# Reshaping a minibinder against a Campylobacter secretion protein

Our target was a type II secretion system protein from Campylobacter sp., or possibly a single domain of it. The site had two faces: a greasy N-terminal helix, and a patch where lysines surrounded the accessible backbone of glycine-containing loops.

Here is the target: VILGILASVAVPRLAGTKADAEESAAVANLRTLVSDLNTYYVATGDISGTTTWSEITNVPLNDATKKAGDDGVSLKVGGKECIDVKFVAEKAAEGTTAAVPAHIKFTKNGTNSSGGVCKKVLDSEPIKAYFASKVGSTDGAMPIGSNIKLER

And here is the 94-residue minibinder we began with: SDFFKYVMEQFLQKAEQYGASNDIIDLGYDVIFAYEDNISKPELSNKELKKKMYKLLDKMEKLLNGQEFPDESDKEEIKKMIKDTYKLIDEILN

Computed backbone of the complex, before any changes:
């Protein structure tokens, strides 16, 4: 039985699996989303209460018509929401709490992150690196506007 | 690299090519995760692990039966892959 199964699955590797392609797309989309958000924020100085995600990025999101200052959105993997993202405005120092720069926050989707292709992608090293990034004491975050300086 | 994971990933790649839904493919990865999690942190007997993996395959079959295919021979190829997965699990966990 095992030998018959092995013979049926012996296939030359011409390209990676579809799950590998989903992983590569997720990495590219996250990189582009962070870059687009940073470019928009630097150019406009803020994320207004009427700014939609579709004004910031062309990266496919579950609902790009949501307002980026108020609502998070999700990147899809394998056809399902997998990586939730939101913009968090800068926060001035408050009492003994230090100021926090504006940032993008990544959260594993509560429904889909525990299994399937979403889990496979979230367990990959490039995606784990995004979730290991920090802004202050916040895990899964990257600063917006503060780490990219425009010359002049 | 793990023989079960390799074979299962090949089955899932073919099942996807034959038109298996994303939900079916996700359950297929859950079968792999169930196996690998018990390898890295053994908490289940082989009998208990087999039962858990069979429940996932049963869900895959139920979803497959409810899915419409333009060519029903593609559905039958996916059914065969699920049945072969049952046999493989039985052999490796005996």

Every structure and binding effect that follows came from computation rather than measurement.

At the outset, binder helices 1 and 4 covered the target's greasy helix, from Ile2 to Val9, while binder Glu16 leaned on target Lys18. Binder helix 2 took the other face. Its Asp23 and Asp26 formed salt bridges with target Lys80, its Asp26 and Asp30 hydrogen-bonded to the target backbone at Val117 and Gly116, and its Tyr29 and Phe33 lay across the target stretch from Gly115 to Lys120. Each design was built on the best one so far, the current lead, and compared with it.

## 1. D2H

The thing to know about D2H is that it left the predicted interaction about where it was. Binder position 2, at the start of helix 1, had no lasting contact with the target as either aspartate or histidine. Binder Val7 slipped off target Ile5 at no apparent cost, and the starting design remained the current lead.

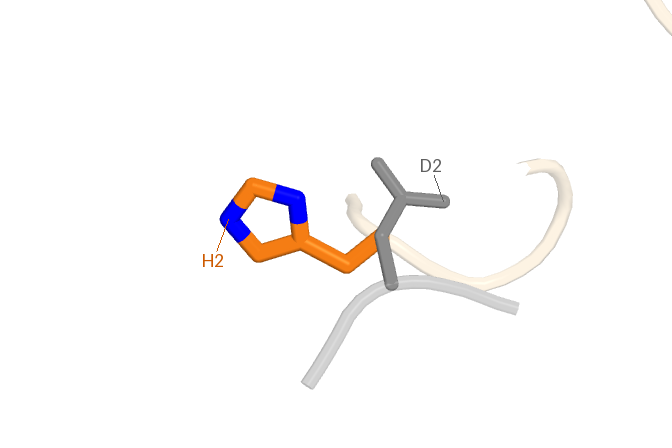
D2H is shown with the old side chain gray and the new one orange; target residues, blue in close-ups, are too distant to appear here. Here and below, any dashes link polar atoms that lie close in one sampled model; the description keeps to bonds found in a majority of the models.

## 2. N22R/F33L/K87R/E91Q

Predicted affinity for N22R/F33L/K87R/E91Q went down sharply. Beforehand, binder Asn22 had hydrogen-bonded to the backbone of target Gly78, and binder Phe33 had covered target Gly115, Gly116, Lys119 and Lys120. The other edits lay in helix 4, by the target's N terminus.

The variant could not be placed reliably, so we had no new contacts to inspect. Arginine near a lysine-rich surface and a smaller side chain at 33 were both plausible culprits, but neither was isolated.

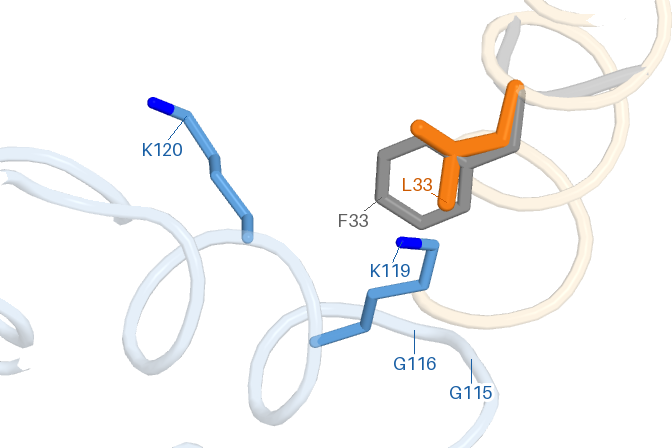
F33L, with the variant laid onto the earlier pose, is shown beside target Gly115, Gly116, Lys119 and Lys120.

## 3. E91Q

For modelled engagement of the target, E91Q alone brought essentially no change, and it was not kept. In binder helix 4, glutamine rested against target Ile2 just as glutamate had. That made chemical sense: the two are similar in length, and an isoleucine side chain has no use for a charge.

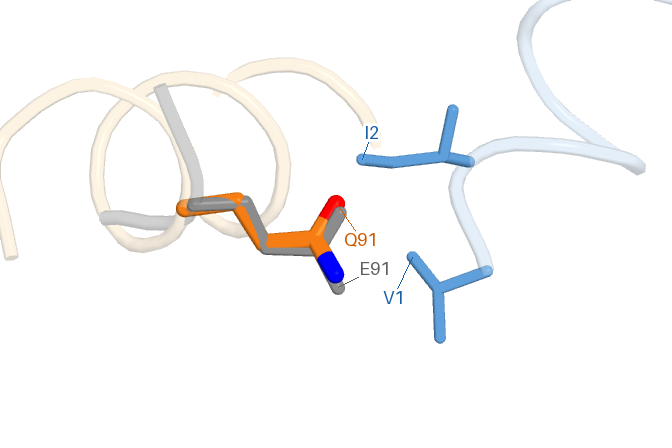
E91Q is shown beside target Val1 and Ile2.

## 4. F3H/Y6M/Q10M/E91N

The F3H/Y6M/Q10M/E91N edits seemed to do little to predicted binding. Binder position 3 lost its hold on target Leu6, and position 6 lost its faint contact with target Val9 and Arg13. Binder Met10 and Asn91 only grazed the target, where their predecessors had sat against its Val9 and Ile2.

So this face loosened without an evident penalty, suggesting some tolerance along the greasy helix. The current lead stayed.

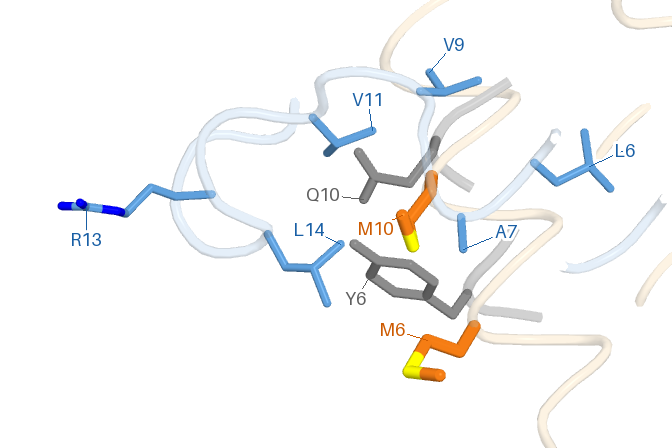
Q10M and Y6M are shown with target Leu6, Ala7, Val9, Val11, Arg13 and Leu14.

## 5. E16L

With E16L on the binder, computed affinity decreased relative to the current lead. Leucine in helix 1 still lay against target Lys18, but it offered no negative charge to complement the lysine, which may explain the loss. Other contacts shifted too: binder Gln13 gained a hydrogen bond to the target's Lys18 backbone, while binder Lys5 came near the like-charged target Lys120. The edit was dropped.

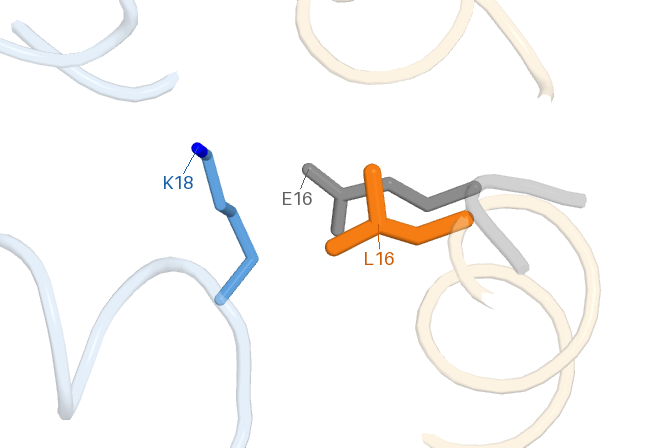
E16L is shown next to target Lys18.

## 6. Y6F/F11W/K14Y/F33A

Predicted binding strength for Y6F/F11W/K14Y/F33A was far lower than for the current lead, and no trustworthy arrangement of the complex emerged. Binder Phe11 had nestled against target Ile5 and Val9, and binder Lys14 had hydrogen-bonded to the backbone of target Ser8. Bulkier rings might have crowded that helix, while alanine removed most of binder side chain 33. We could not separate those effects.

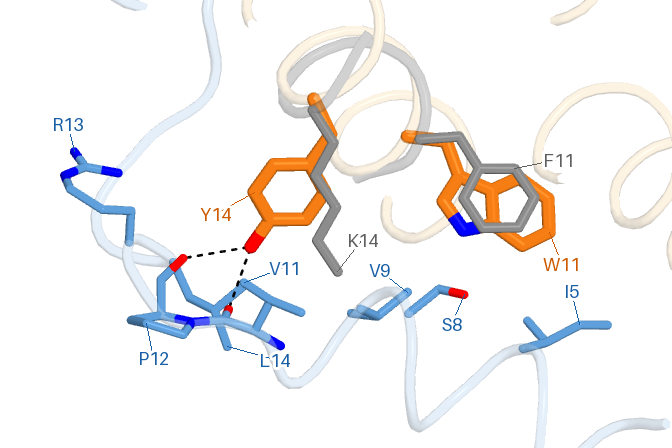
F11W and K14Y are shown with target residues including Ile5, Ser8, Val9 and Pro12.

## 7. N22D

The thing to know about N22D here is that it left the modelled interaction roughly unchanged. This residue in binder helix 2 gave up its hydrogen bond to the backbone of target Gly78 and formed a salt bridge with target Lys18. One polar interaction apparently paid for the other, and the starting design held its place.

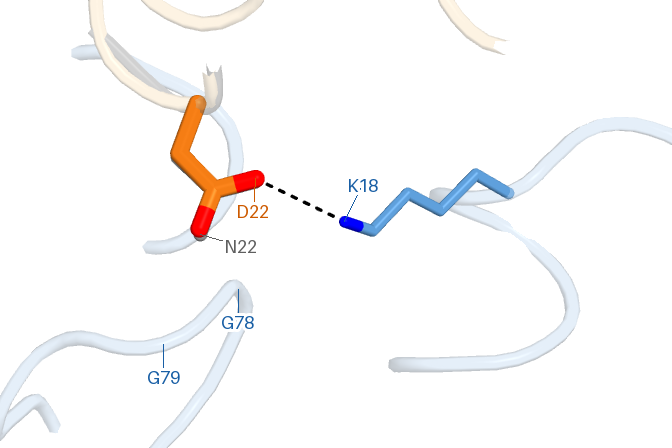
N22D is shown among target Lys18, Gly78 and Gly79.

## 8. Y29R

Predicted affinity for Y29R fell steeply. Binder Tyr29, in helix 2, had fitted against target Ala19, Gly116, Val117 and Lys120, spanning separate parts of the target chain. With arginine, no dependable binding position was found.

Because this edit came alone, we could pin the loss on it. The likely reason was that a flat, largely nonpolar ring suited this surface, whereas arginine brought a flexible positive group close to a lysine.

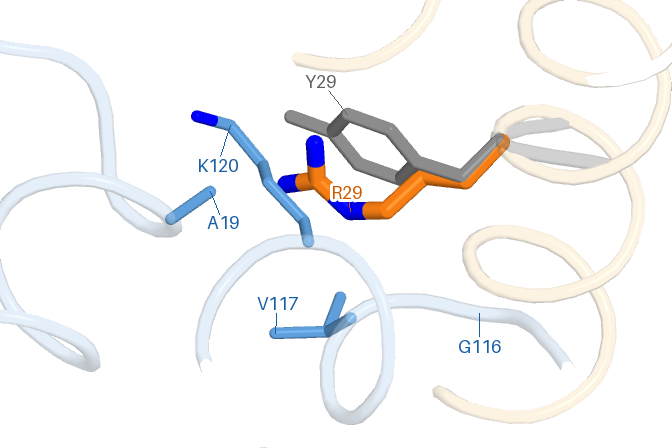
Y29R, superimposed on the earlier pose, is shown with target Ala19, Gly116, Val117 and Lys120.

## 9. E16D

The outcome of E16D for computed engagement of the target was an improvement, and this design became the current lead. Binder Asp16 stayed against target Lys18, keeping the negative charge on a side chain one carbon shorter. Elsewhere, binder Glu9 gained a salt bridge with target Lys120, although binder Lys5 also approached that positive charge. Perhaps the shorter acid let helix 1 settle more favorably; the local contact alone did not explain the gain.

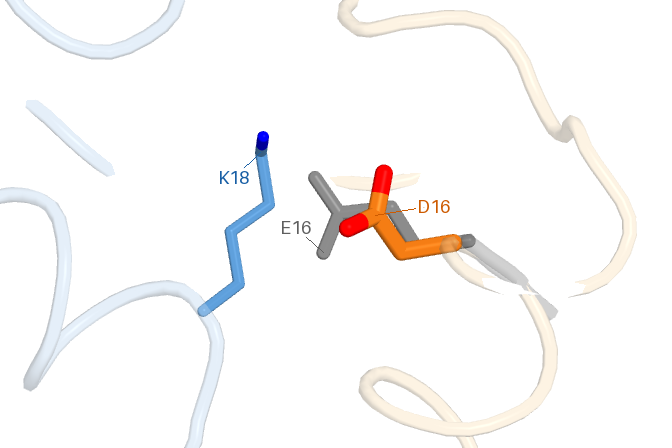
E16D is shown next to target Lys18.

## 10. F3Y/Q13M/D16E/K79E

The F3Y/Q13M/D16E/K79E edits seemed to hurt predicted binding. Binder Tyr3 lost the contact that phenylalanine had made with target Ile2 and Leu6. Binder position 13 still only skimmed the target, and position 79 stayed clear of it.

Notice that the restored binder Glu16 formed a salt bridge with target Lys18, while the bridge from binder Glu9 to target Lys120 disappeared. Undoing E16D may have contributed, but it was not isolated here. The set was discarded.

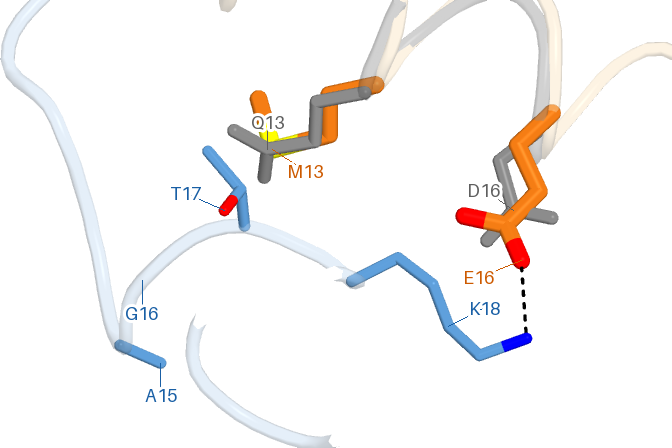
Q13M and D16E are shown with target Ala15, Gly16, Thr17 and Lys18.

## 11. K5L/Y6F/D16Y/I25L

With K5L/Y6F/D16Y/I25L on the binder, expected affinity roughly matched the current lead. Binder Leu5 removed the positive charge near target Lys120, binder Tyr16 lay across target Thr17 and Lys18, and binder Leu25 preserved contact with that same Lys18. Against this, binder Lys14 lost its hydrogen bond to target Ser8, and binder Glu91 left target Ile2.

Gains and losses may have cancelled. In this company, position 16 managed without an acid, but nothing was carried forward.

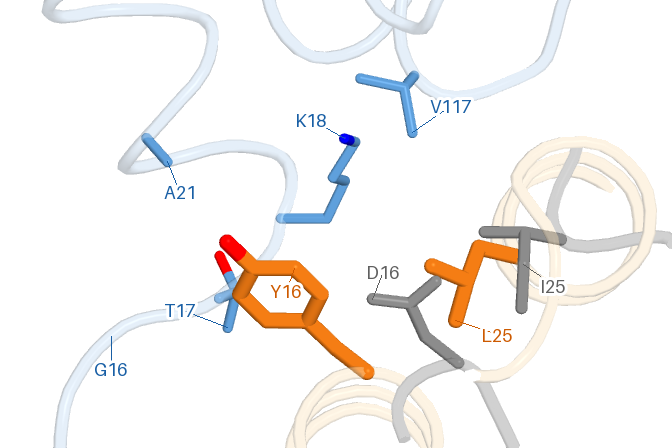
D16Y and I25L are shown with target Gly16, Thr17, Lys18, Ala21 and Val117.

## 12. F33N

Modelled binding strength for F33N was far below that of the current lead. Where the binder's phenylalanine had covered target Gly115, Gly116, Lys119 and Lys120, the smaller, polar asparagine merely brushed them. The salt bridge from binder Glu9 to target Lys120 also went. New hydrogen bonds from binder Gln13 and Tyr29 to the target backbone evidently did not compensate, and the edit was set aside.

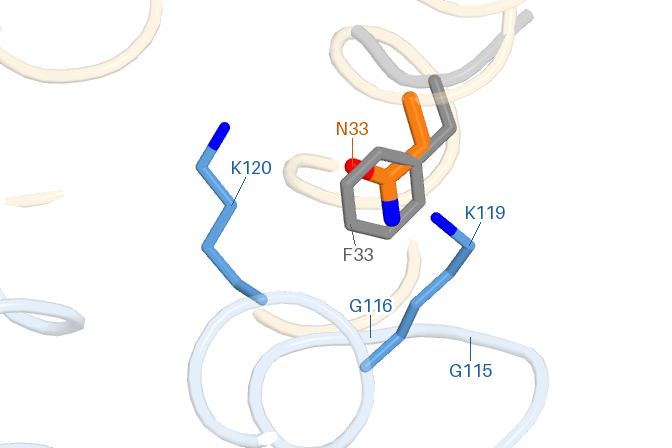
F33N is shown facing target Gly115, Gly116, Lys119 and Lys120.

## 13. Y6A/N22I/D26I/F33T

The thing to know about Y6A/N22I/D26I/F33T is that it greatly weakened the predicted interaction, leaving the binder's placement uncertain. Binder Asp26 had paired with target Lys80 and hydrogen-bonded to the backbone of target Val117, while binder Asn22 had bonded to target Gly78. Isoleucine side chains can do none of this. Lost polar contacts were a reasonable explanation, although positions 6 and 33 changed as well.

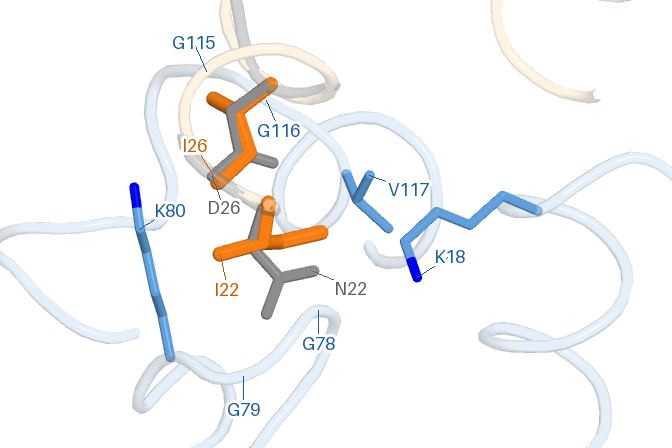
N22I and D26I, overlaid on the earlier pose, are shown with target residues including Gly78, Lys80, Gly116 and Val117.

## 14. F3W/N22Q/F33R/E91Q

Predicted affinity for F3W/N22Q/F33R/E91Q went a long way down, again without a reliable model of the complex. Arginine at binder position 33 would have faced target Lys119 and Lys120, inviting repulsion. Tryptophan might also have fitted poorly where binder Phe3 had met target Ile2 and Leu6. Both were inferences from the old contacts, and the current lead still carried only E16D.

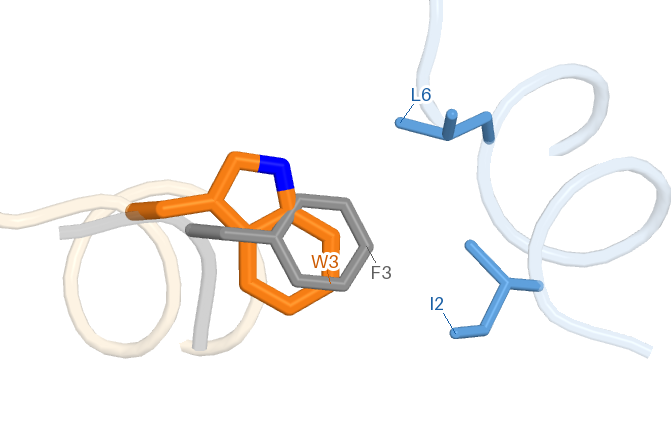
F3W, placed on the earlier pose, is shown beside target Ile2 and Leu6.

## 15. N22D

The outcome of N22D, now on top of E16D, was an improvement in predicted engagement, and it joined the current lead. Binder residue 22 lost its hydrogen bond to target Gly78 and only lightly touched target Lys18, Gly78 and Gly79, so direct contacts did not explain the gain. Longer-range attraction to the target's lysines was one possibility. Remember that this same edit had been neutral alongside binder Glu16: its effect depended on the background.

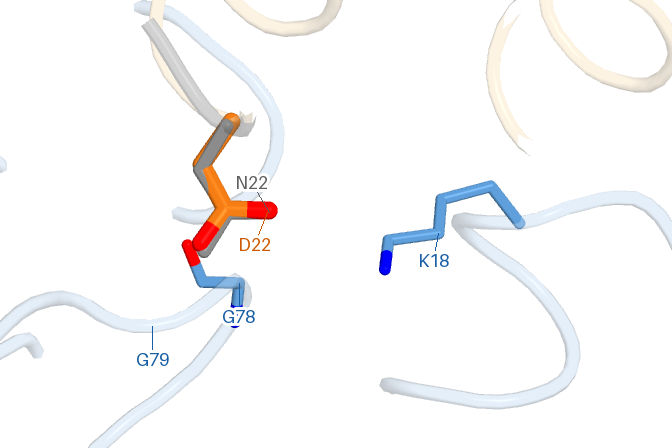
N22D is shown near target Lys18, Gly78 and Gly79.

## 16. D2H/K5L/F33N/L56F

The D2H/K5L/F33N/L56F edits seemed to help predicted binding, and all were kept. This time binder Asn33 hydrogen-bonded to the backbone of target Gly116 and rested against target Lys119. Binder Leu5 removed the like charge near target Lys120, which gained contact with binder Ile32. Neither His2 nor Phe56, in binder helix 3, steadily touched the target.

Why did asparagine fit now, after costing so much alone? The accompanying edits, or the inherited Asp22, may have let helix 2 sit differently, but no single edit could take the credit.

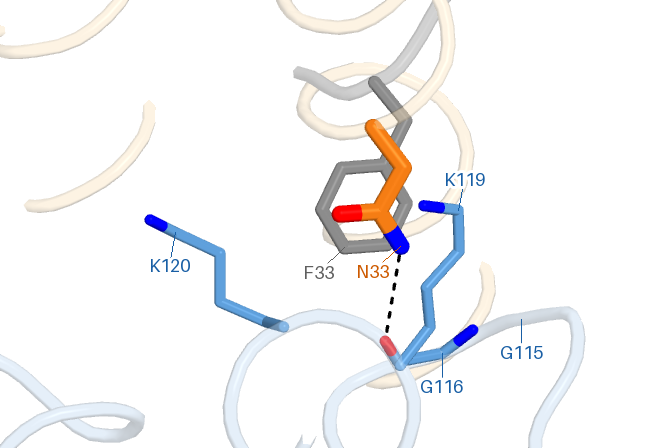
F33N is shown with target Gly115, Gly116, Lys119 and Lys120.

## What the predictions favored

That design was the best overall. It carried D2H/K5L/E16D/N22D/F33N/L56F, had a confidently modelled interface, and was predicted to bind far better than the start.

Its sequence was: SHFFLYVMEQFLQKADQYGASDDIIDLGYDVINAYEDNISKPELSNKELKKKMYKFLDKMEKLLNGQEFPDESDKEEIKKMIKDTYKLIDEILN

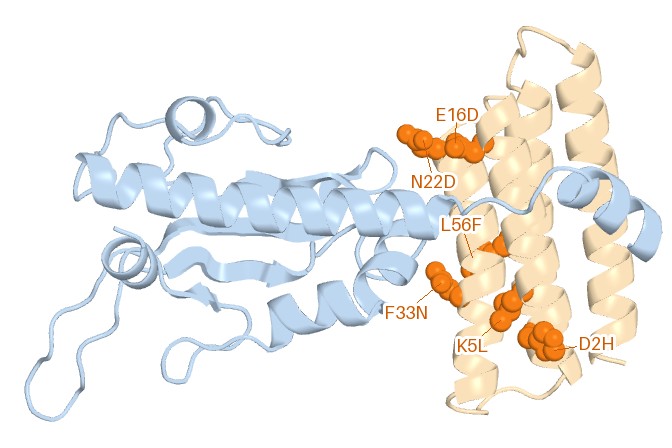
The final complex is shown with the target pale blue, the binder pale orange, and side chains that differ from the start as orange spheres.

So what did this target want? The predictions favored acids facing its lysines: binder Asp16 at target Lys18, Asp23 and Asp26 at target Lys80, Glu36 at target Lys120, and Asp37 at target Lys119. Aspartate was preferred to glutamate at binder position 16, and in that background it helped at 22 too.

Binder helix 2 carried much of the interface, with the aromatic Tyr29 at its center and Asp26, Asp30 and Asn33 hydrogen-bonding to the target backbone at Gly116 and Val117. The binder's nonpolar Phe3 and Leu88 met the greasy helix, a face that seemed more forgiving.

The predictions argued against arginine at binder position 29 and leucine at 16 and, less directly, against adding positive charge or removing polar groups opposite the lysines. Position 33 called for the most care: every design that replaced its phenylalanine fared far worse, except the one in which asparagine found a backbone partner.